The starting design is a nanobody set against a glutaredoxin family protein from a Chloroflexia bacterium.

Target sequence: MPNMQSKPILYTQADCAESAKVRSWLTDHGIDFTERDASADVEAAQTLAATGTFATPLLVTEKTKVLGFRPEALEVALQLSG

Starting design: QVQLVESGGGLVQAGGSLKVSCAASGRTLSGYDMAWFRQAPGKEREFVSGIFRSGIIVYADSVKGRFTISRDNTKNTVSLQMDSLKPEDTAVYYCAAIYYDDDDEYTRQILDYWGQGTQVTVSS

The binder's Asp33, Ala35, Phe47, Phe52, Val58 and Ile98 surround the target's Phe54, a loop residue. CDR2 also reaches target Gln13, Ser39 and Ala45, while CDR3 lies along target Thr56 and Leu67 through Phe69. Numbering is sequential along each chain rather than by an antibody scheme.

All structures and binding changes here come from computation, and none was measured in the lab. Each trial modifies the incumbent, the best design so far, and is compared with it.

## Trial 1

What does I110L do in CDR3?

Prediction: The change is neutral, so the starting design stays. Ile110 packs against target Leu67, whereas leucine finds no steady partner. That contact appears dispensable here.

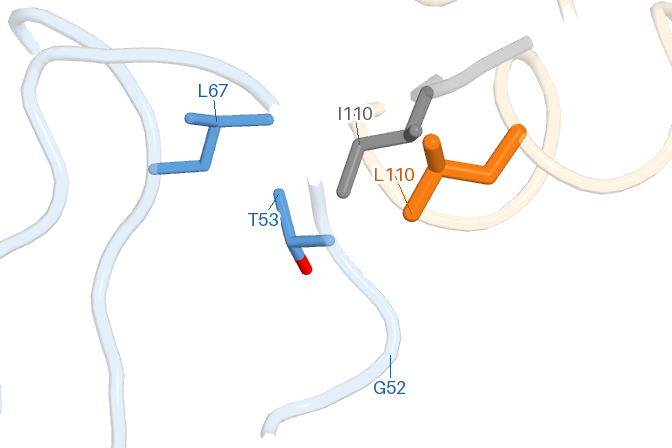
I110L near target Gly52, Thr53 and Leu67, with the old side chain gray, the new one orange and target residues blue. In every panel, a dashed line is a polar contact in that particular model; the text counts only contacts that most of the models share.

## Trial 2

How does CDR2 take R53A+I56Y?

Prediction: Computed binding holds level, and the incumbent remains. Ala53 gives up arginine's contact with target Gln13, while Tyr56 keeps target Ser39 and adds Ala14. Binder Phe52 leaves target Ala45. Gains and losses may cancel.

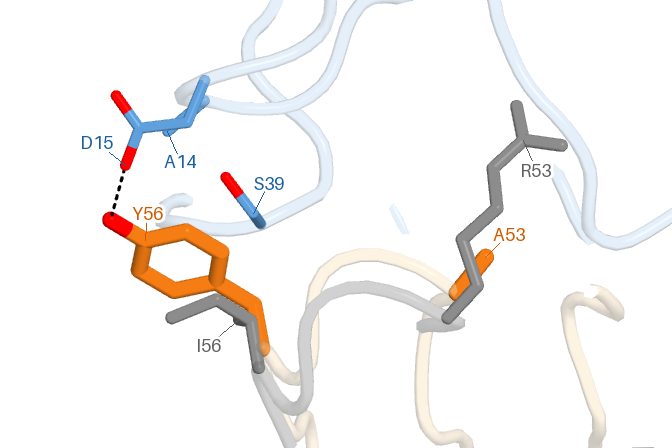
R53A+I56Y near target Ala14, Asp15 and Ser39, with the old binder laid onto the new pose.

## Trial 3

What follows from G50Y+Y100V, in CDR2 and CDR3?

Prediction: Computed binding goes down, and the variant has no reliable placement. In the incumbent, Gly50 grazes target Phe54, and Tyr100 hydrogen-bonds to the backbone of target Thr56. Tyrosine may crowd the first site, and valine lacks a hydroxyl for the second.

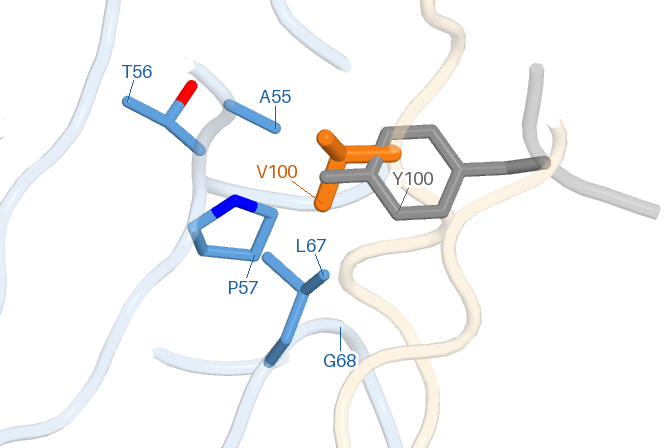
Y100V laid onto the earlier design's pose, near target Thr56, Pro57 and Leu67.

## Trial 4

What about D33H+I51F, in CDR1 and CDR2?

Prediction: The pair is predicted to be deleterious, again leaving the pose uncertain. Binder Asp33 normally hydrogen-bonds to target Gln13 and sits against target Phe54, which Ile51 only brushes. Either new ring might be too bulky.

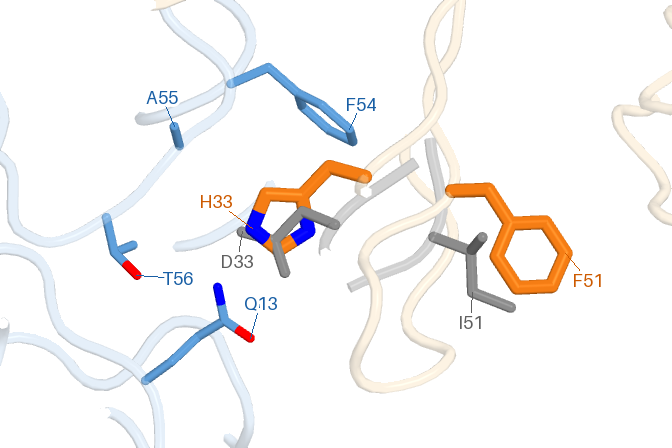
D33H+I51F near target Gln13, Phe54 and Ala55.

## Trial 5

Does D102Q in CDR3 matter?

Prediction: Computed binding is essentially unchanged, and the change is set aside. Asp102 lies near the like charge of target Glu18, and uncharged glutamine packs against that residue instead. Any repulsion seems to have cost little.

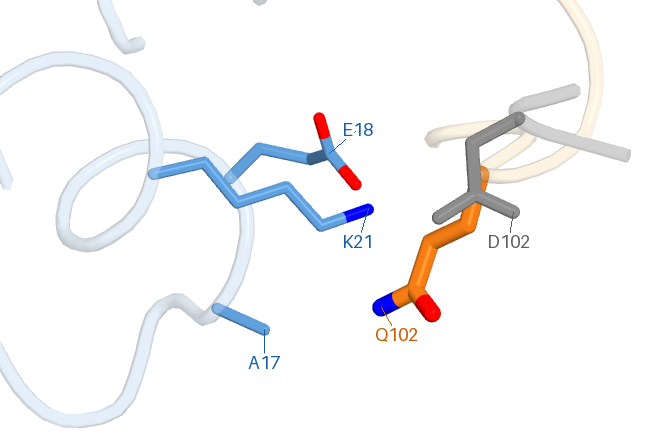
D102Q near target Ala17, Glu18 and Lys21.

## Trial 6

What happens with I56F in CDR2?

Prediction: Computed binding goes up sharply, making this the incumbent. Isoleucine contacts target Ser39, while phenylalanine covers Ala40 too, probably because a flat ring suits this loop of small residues. Binder Phe37, Phe52 and Tyr100 gain contacts with target Thr53, Ser39 and Gln13 respectively, although binder Asp33 leaves target Phe54 and Phe52 leaves target Leu48.

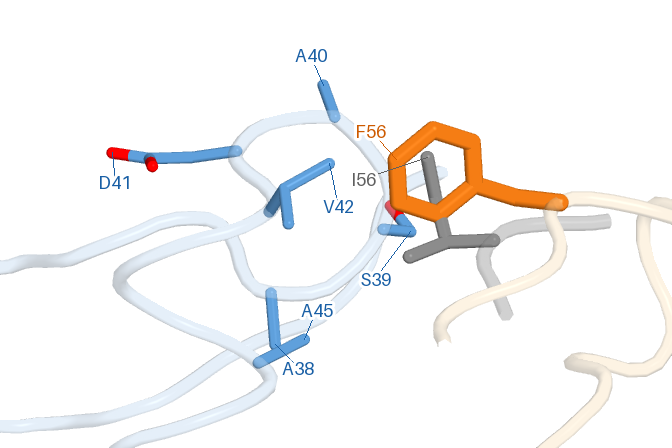
I56F beside target Ala38 through Val42, and Ala45.

## Trial 7

What does F56M do at the same site?

Prediction: Predicted binding is much weaker. Methionine retains target Ser39 and Ala40 and adds Val42, but the pose shifts. Binder Phe37 loses target Thr53, and Tyr59 loses its backbone hydrogen bond to target Gln46. A flexible chain may brace the binder less well than a ring.

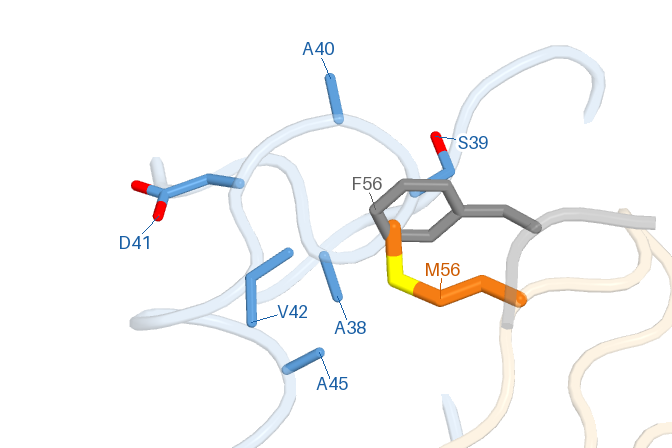
F56M beside target Ala38 through Val42, and Ala45.

## Trial 8

How does F52H+D112Y fare, in CDR2 and CDR3?

Prediction: Computed binding goes down steeply. His52 hydrogen-bonds to target Gln13 and the Ala38 backbone, but lacks phenylalanine's packing on target Ser39 and Ala45. Tyr112 presses on target Thr53, which aspartate only skimmed, and binder Phe37 loses that residue. Either change could be responsible.

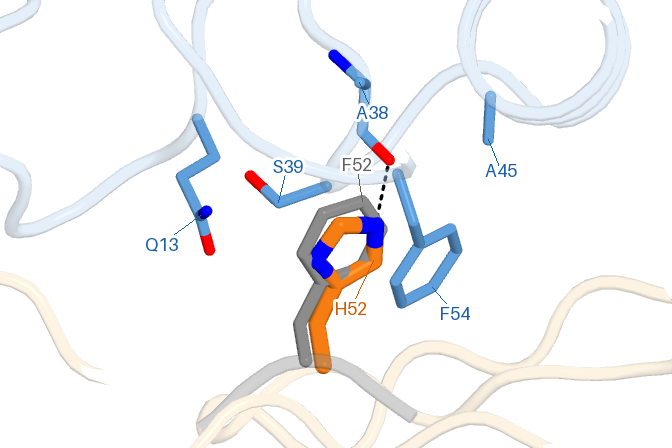
F52H near target Gln13, Ala38, Ser39, Ala45 and Phe54.

## Trial 9

What comes of Y32L+T107E, in CDR1 and CDR3?

Prediction: The pair is predicted to be beneficial, and both changes carry forward. Neither old residue has a steady target contact in the incumbent, nor does Leu32. Glu107 packs on target Arg70 and Pro71 and forms a salt bridge with Arg70, while binder Arg108 gains one with target Glu18. Charge pairing plausibly helps, though a contribution from Leu32 cannot be excluded.

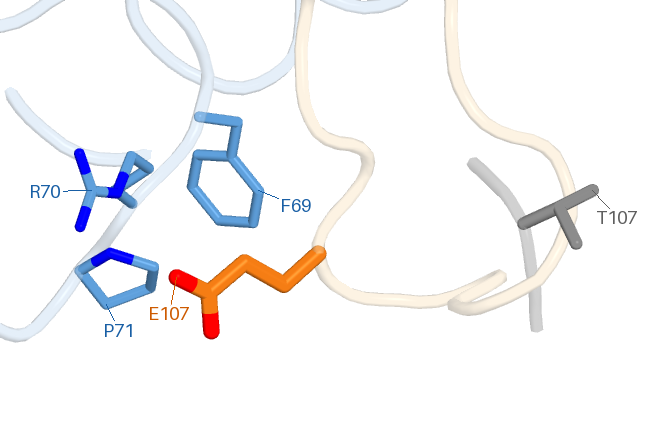
T107E near target Phe69, Arg70 and Pro71, with the old binder laid onto the new pose.

## Trial 10

Where does Y106E+R108T in CDR3 lead?

Prediction: The effect is neutral, leaving the incumbent in place. Position 106 meets the target only lightly, before and after. Thr108 loses the salt bridge to target Glu18 but makes a backbone-to-backbone hydrogen bond with target Phe69, perhaps an even trade.

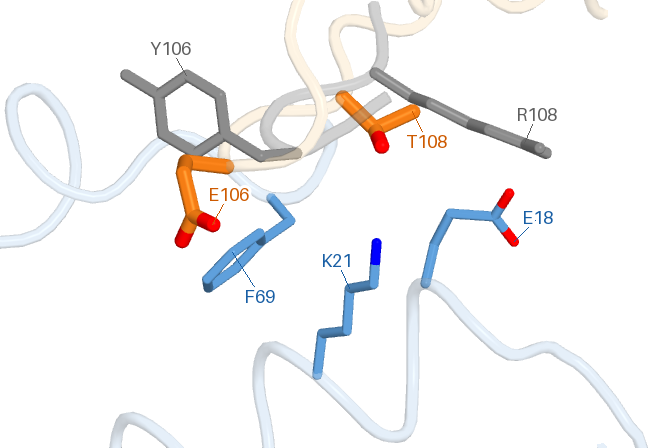
Y106E+R108T near target Glu18, Lys21 and Phe69.

## Trial 11

What is the effect of A35V+G50K, in CDR1 and CDR2?

Prediction: The pair is predicted to be strongly deleterious, and no dependable pose emerges. Binder Ala35 and Gly50 both border target Phe54. Larger side chains probably take up room that its ring needs, and lysine also brings charge into nonpolar surroundings.

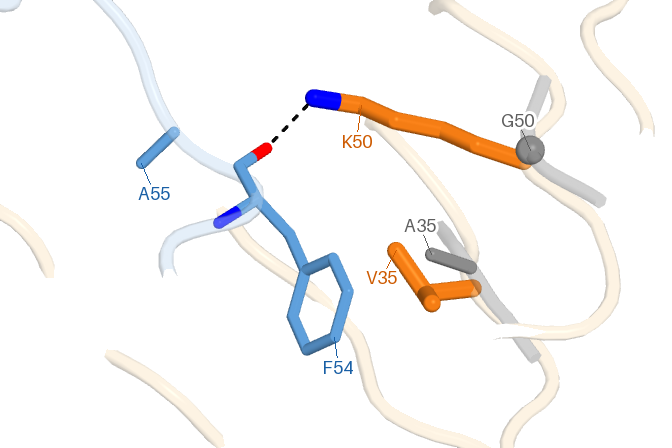
A35V+G50K near target Phe54 and Ala55.

## Trial 12

What about F56M+D112E, in CDR2 and CDR3?

Prediction: Predicted binding is weaker. Phe56 now spans target Ala38 through Asp41, and methionine gives up both ends while adding Val42. Glu112 hydrogen-bonds to target Thr53, which aspartate scarcely reached, but this apparently cannot make up for the ring.

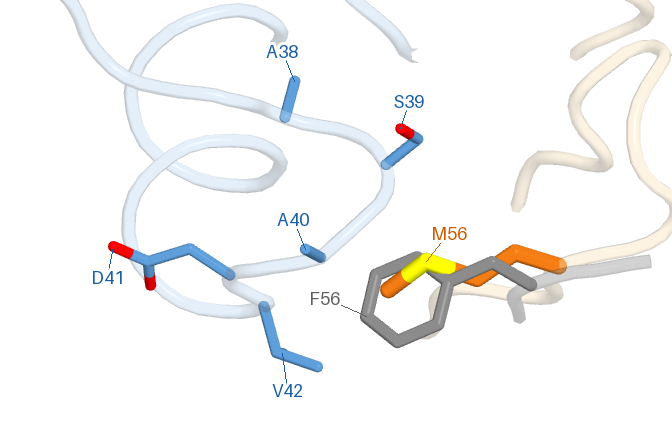
F56M beside target Ala38 through Val42.

## Trial 13

Does Y59S in CDR2 make a difference?

Prediction: Computed binding goes down. Tyrosine and serine make the same backbone hydrogen bond to target Gln46, so the contacts do not explain the loss.

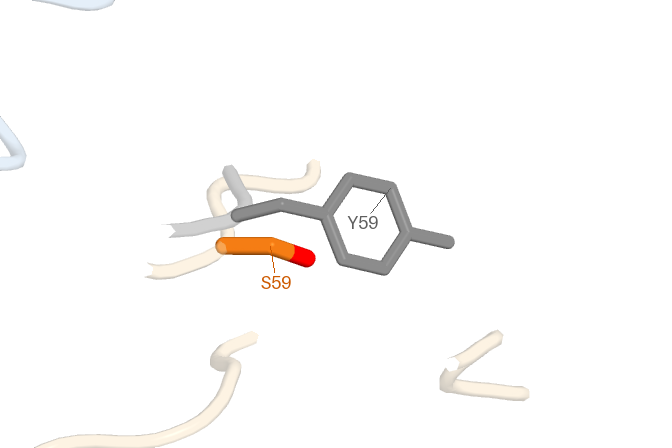
Y59S, with no target residue close enough to be drawn.

## Trial 14

What does S54N+I110L bring to CDR2 and CDR3?

Prediction: Predicted binding is stronger, and this variant becomes the incumbent. Binder Ser54 hardly reaches target Ser39, whereas the longer asparagine hydrogen-bonds to its backbone. Leu110 keeps target Leu67 and trades Gly68 for Ala55. Binder Tyr100 gains target Pro57 and Gly68, and the Tyr106 backbone bonds to target Lys21, though Glu107 stops packing on target Arg70. I110L alone was neutral, which hints at Asn54, but that trial used a different background.

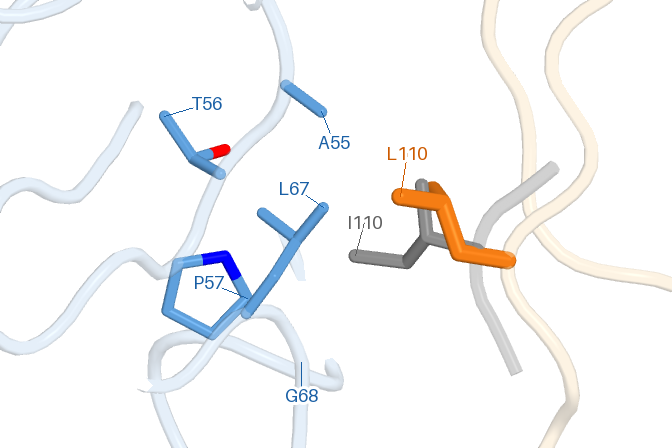
I110L near target Ala55, Thr56, Pro57, Leu67 and Gly68.

## Trial 15

How does CDR2 respond to F52M?

Prediction: The change is predicted to be deleterious. Methionine keeps target Ala38 and Phe54 but loses Gln13, Ser39 and Ala45. Phenylalanine's broad face seems better at bridging these separate parts of the target.

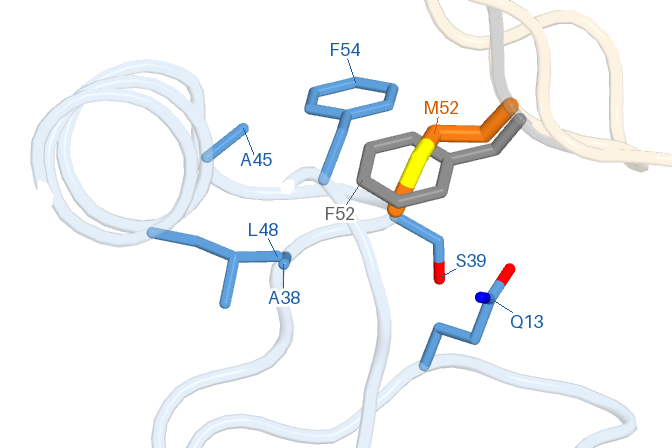
F52M near target Gln13, Ala38, Ser39, Ala45 and Phe54.

## Trial 16

And F56W, also in CDR2?

Prediction: Computed binding goes down by a wide margin. Of phenylalanine's contacts from target Ala38 through Val42, tryptophan loses Ala38 and Asp41. Binder Asn54 also loses its hydrogen bond to target Ser39. The double ring may be too large to seat properly.

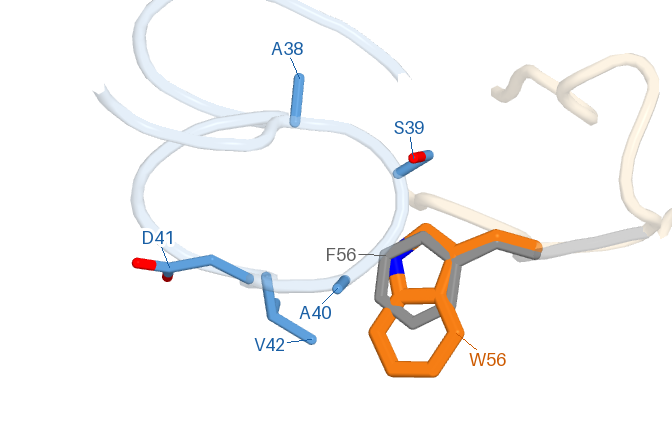
F56W beside target Ala38 through Val42.

## Trial 17

What happens to CDR2 with G50R+Y59N?

Prediction: Predicted binding is far weaker. Unlike glycine, Arg50 packs on target Phe54 and hydrogen-bonds to its backbone, but the surroundings rearrange. Binder Phe47 loses that ring, and Phe37 moves onto it from target Gly52 and Thr53. Asn59 keeps the backbone bond to target Gln46. Crowding is plausible, although replacing Tyr59 has already been costly on its own.

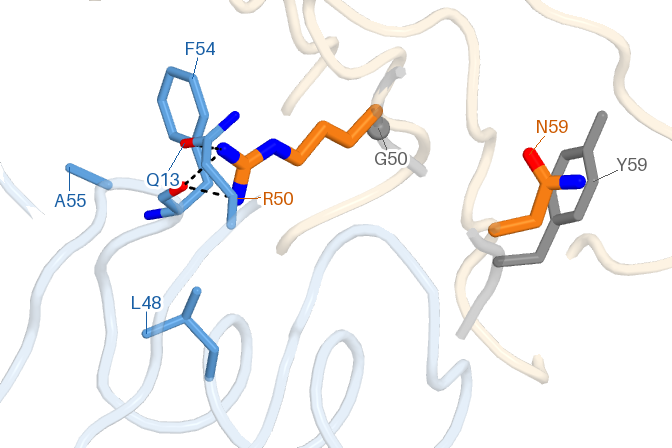
G50R+Y59N near target Gln13, Leu48, Phe54 and Ala55.

## Trial 18

What does L29V+R108T do, in CDR1 and CDR3?

Prediction: Computed binding goes down. Position 29 has no steady target contact either way. Thr108 escapes arginine's like-charge neighbor, target Lys21, but gives up packing on target Glu18 and only grazes Phe69. Binder Tyr100 and Tyr106 lose contacts too. Since R108T appeared in a neutral pair earlier, its share of the loss is unclear.

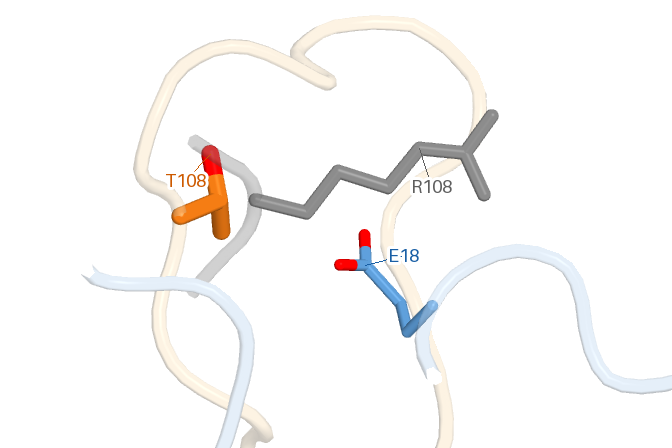
R108T near target Glu18.

## Trial 19

How does R53N+F56M play out in CDR2?

Prediction: The pair is predicted to be highly deleterious. Asn53 lacks arginine's hydrogen bond to target Gln13, and Met56 again misses target Ala38 and Asp41. Binder Phe37 also leaves target Gly52 and Thr53. F56M alone produced a large drop earlier, so it may account for much of this one.

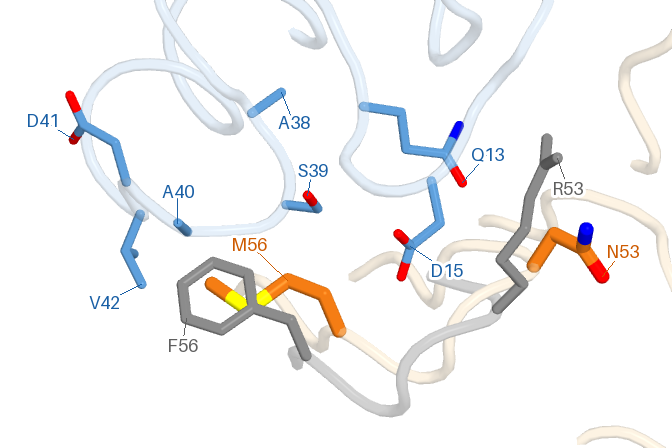
R53N+F56M near target Gln13, Asp15 and Ala38 through Val42.

## The overall best

The design from trial 14 carries Y32L+S54N+I56F+T107E+I110L. Its modelled interface is confident, and its predicted binding is much stronger than that of the starting design.

Final design: QVQLVESGGGLVQAGGSLKVSCAASGRTLSGLDMAWFRQAPGKEREFVSGIFRNGFIVYADSVKGRFTISRDNTKNTVSLQMDSLKPEDTAVYYCAAIYYDDDDEYERQLLDYWGQGTQVTVSS

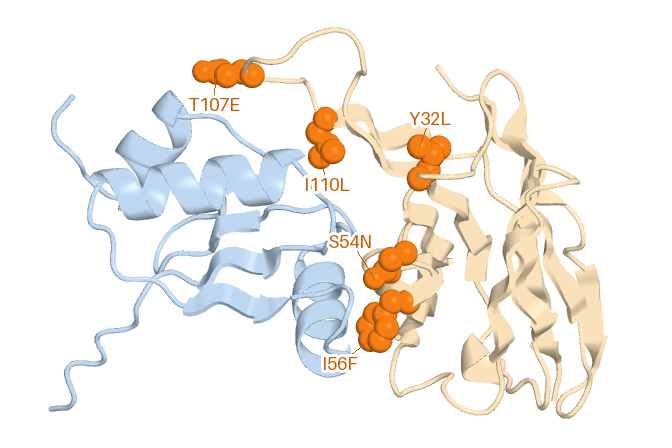
The whole final complex, target pale blue and binder pale orange, with side chains that differ from the start as orange spheres.

## What this target wants

The predictions favor a nonpolar pocket for target Phe54, lined by binder Ala35, Phe47, Phe52 and Ile98, with glycine at position 50 leaving room. They most clearly favor phenylalanine at binder position 56, lying along target Ala38 through Val42.

Polar contacts surround this core. Binder Asp33 and Arg53 hydrogen-bond to target Gln13, Asn54 to the backbone of target Ser39, and Tyr100 to the backbone of target Thr56. In CDR3, Glu107 rests on target Pro71 and Leu110 on target Ala55 and Leu67, though these two and Asn54 were favored only as parts of paired changes.

The predictions argue against methionine or tryptophan at binder position 56, methionine at 52, and replacing Tyr59. Every variant with a large residue at 50 also has weaker computed binding, although each carries a second change. Extra hydrogen bonds appear to be poor compensation for disturbing the aromatic packing.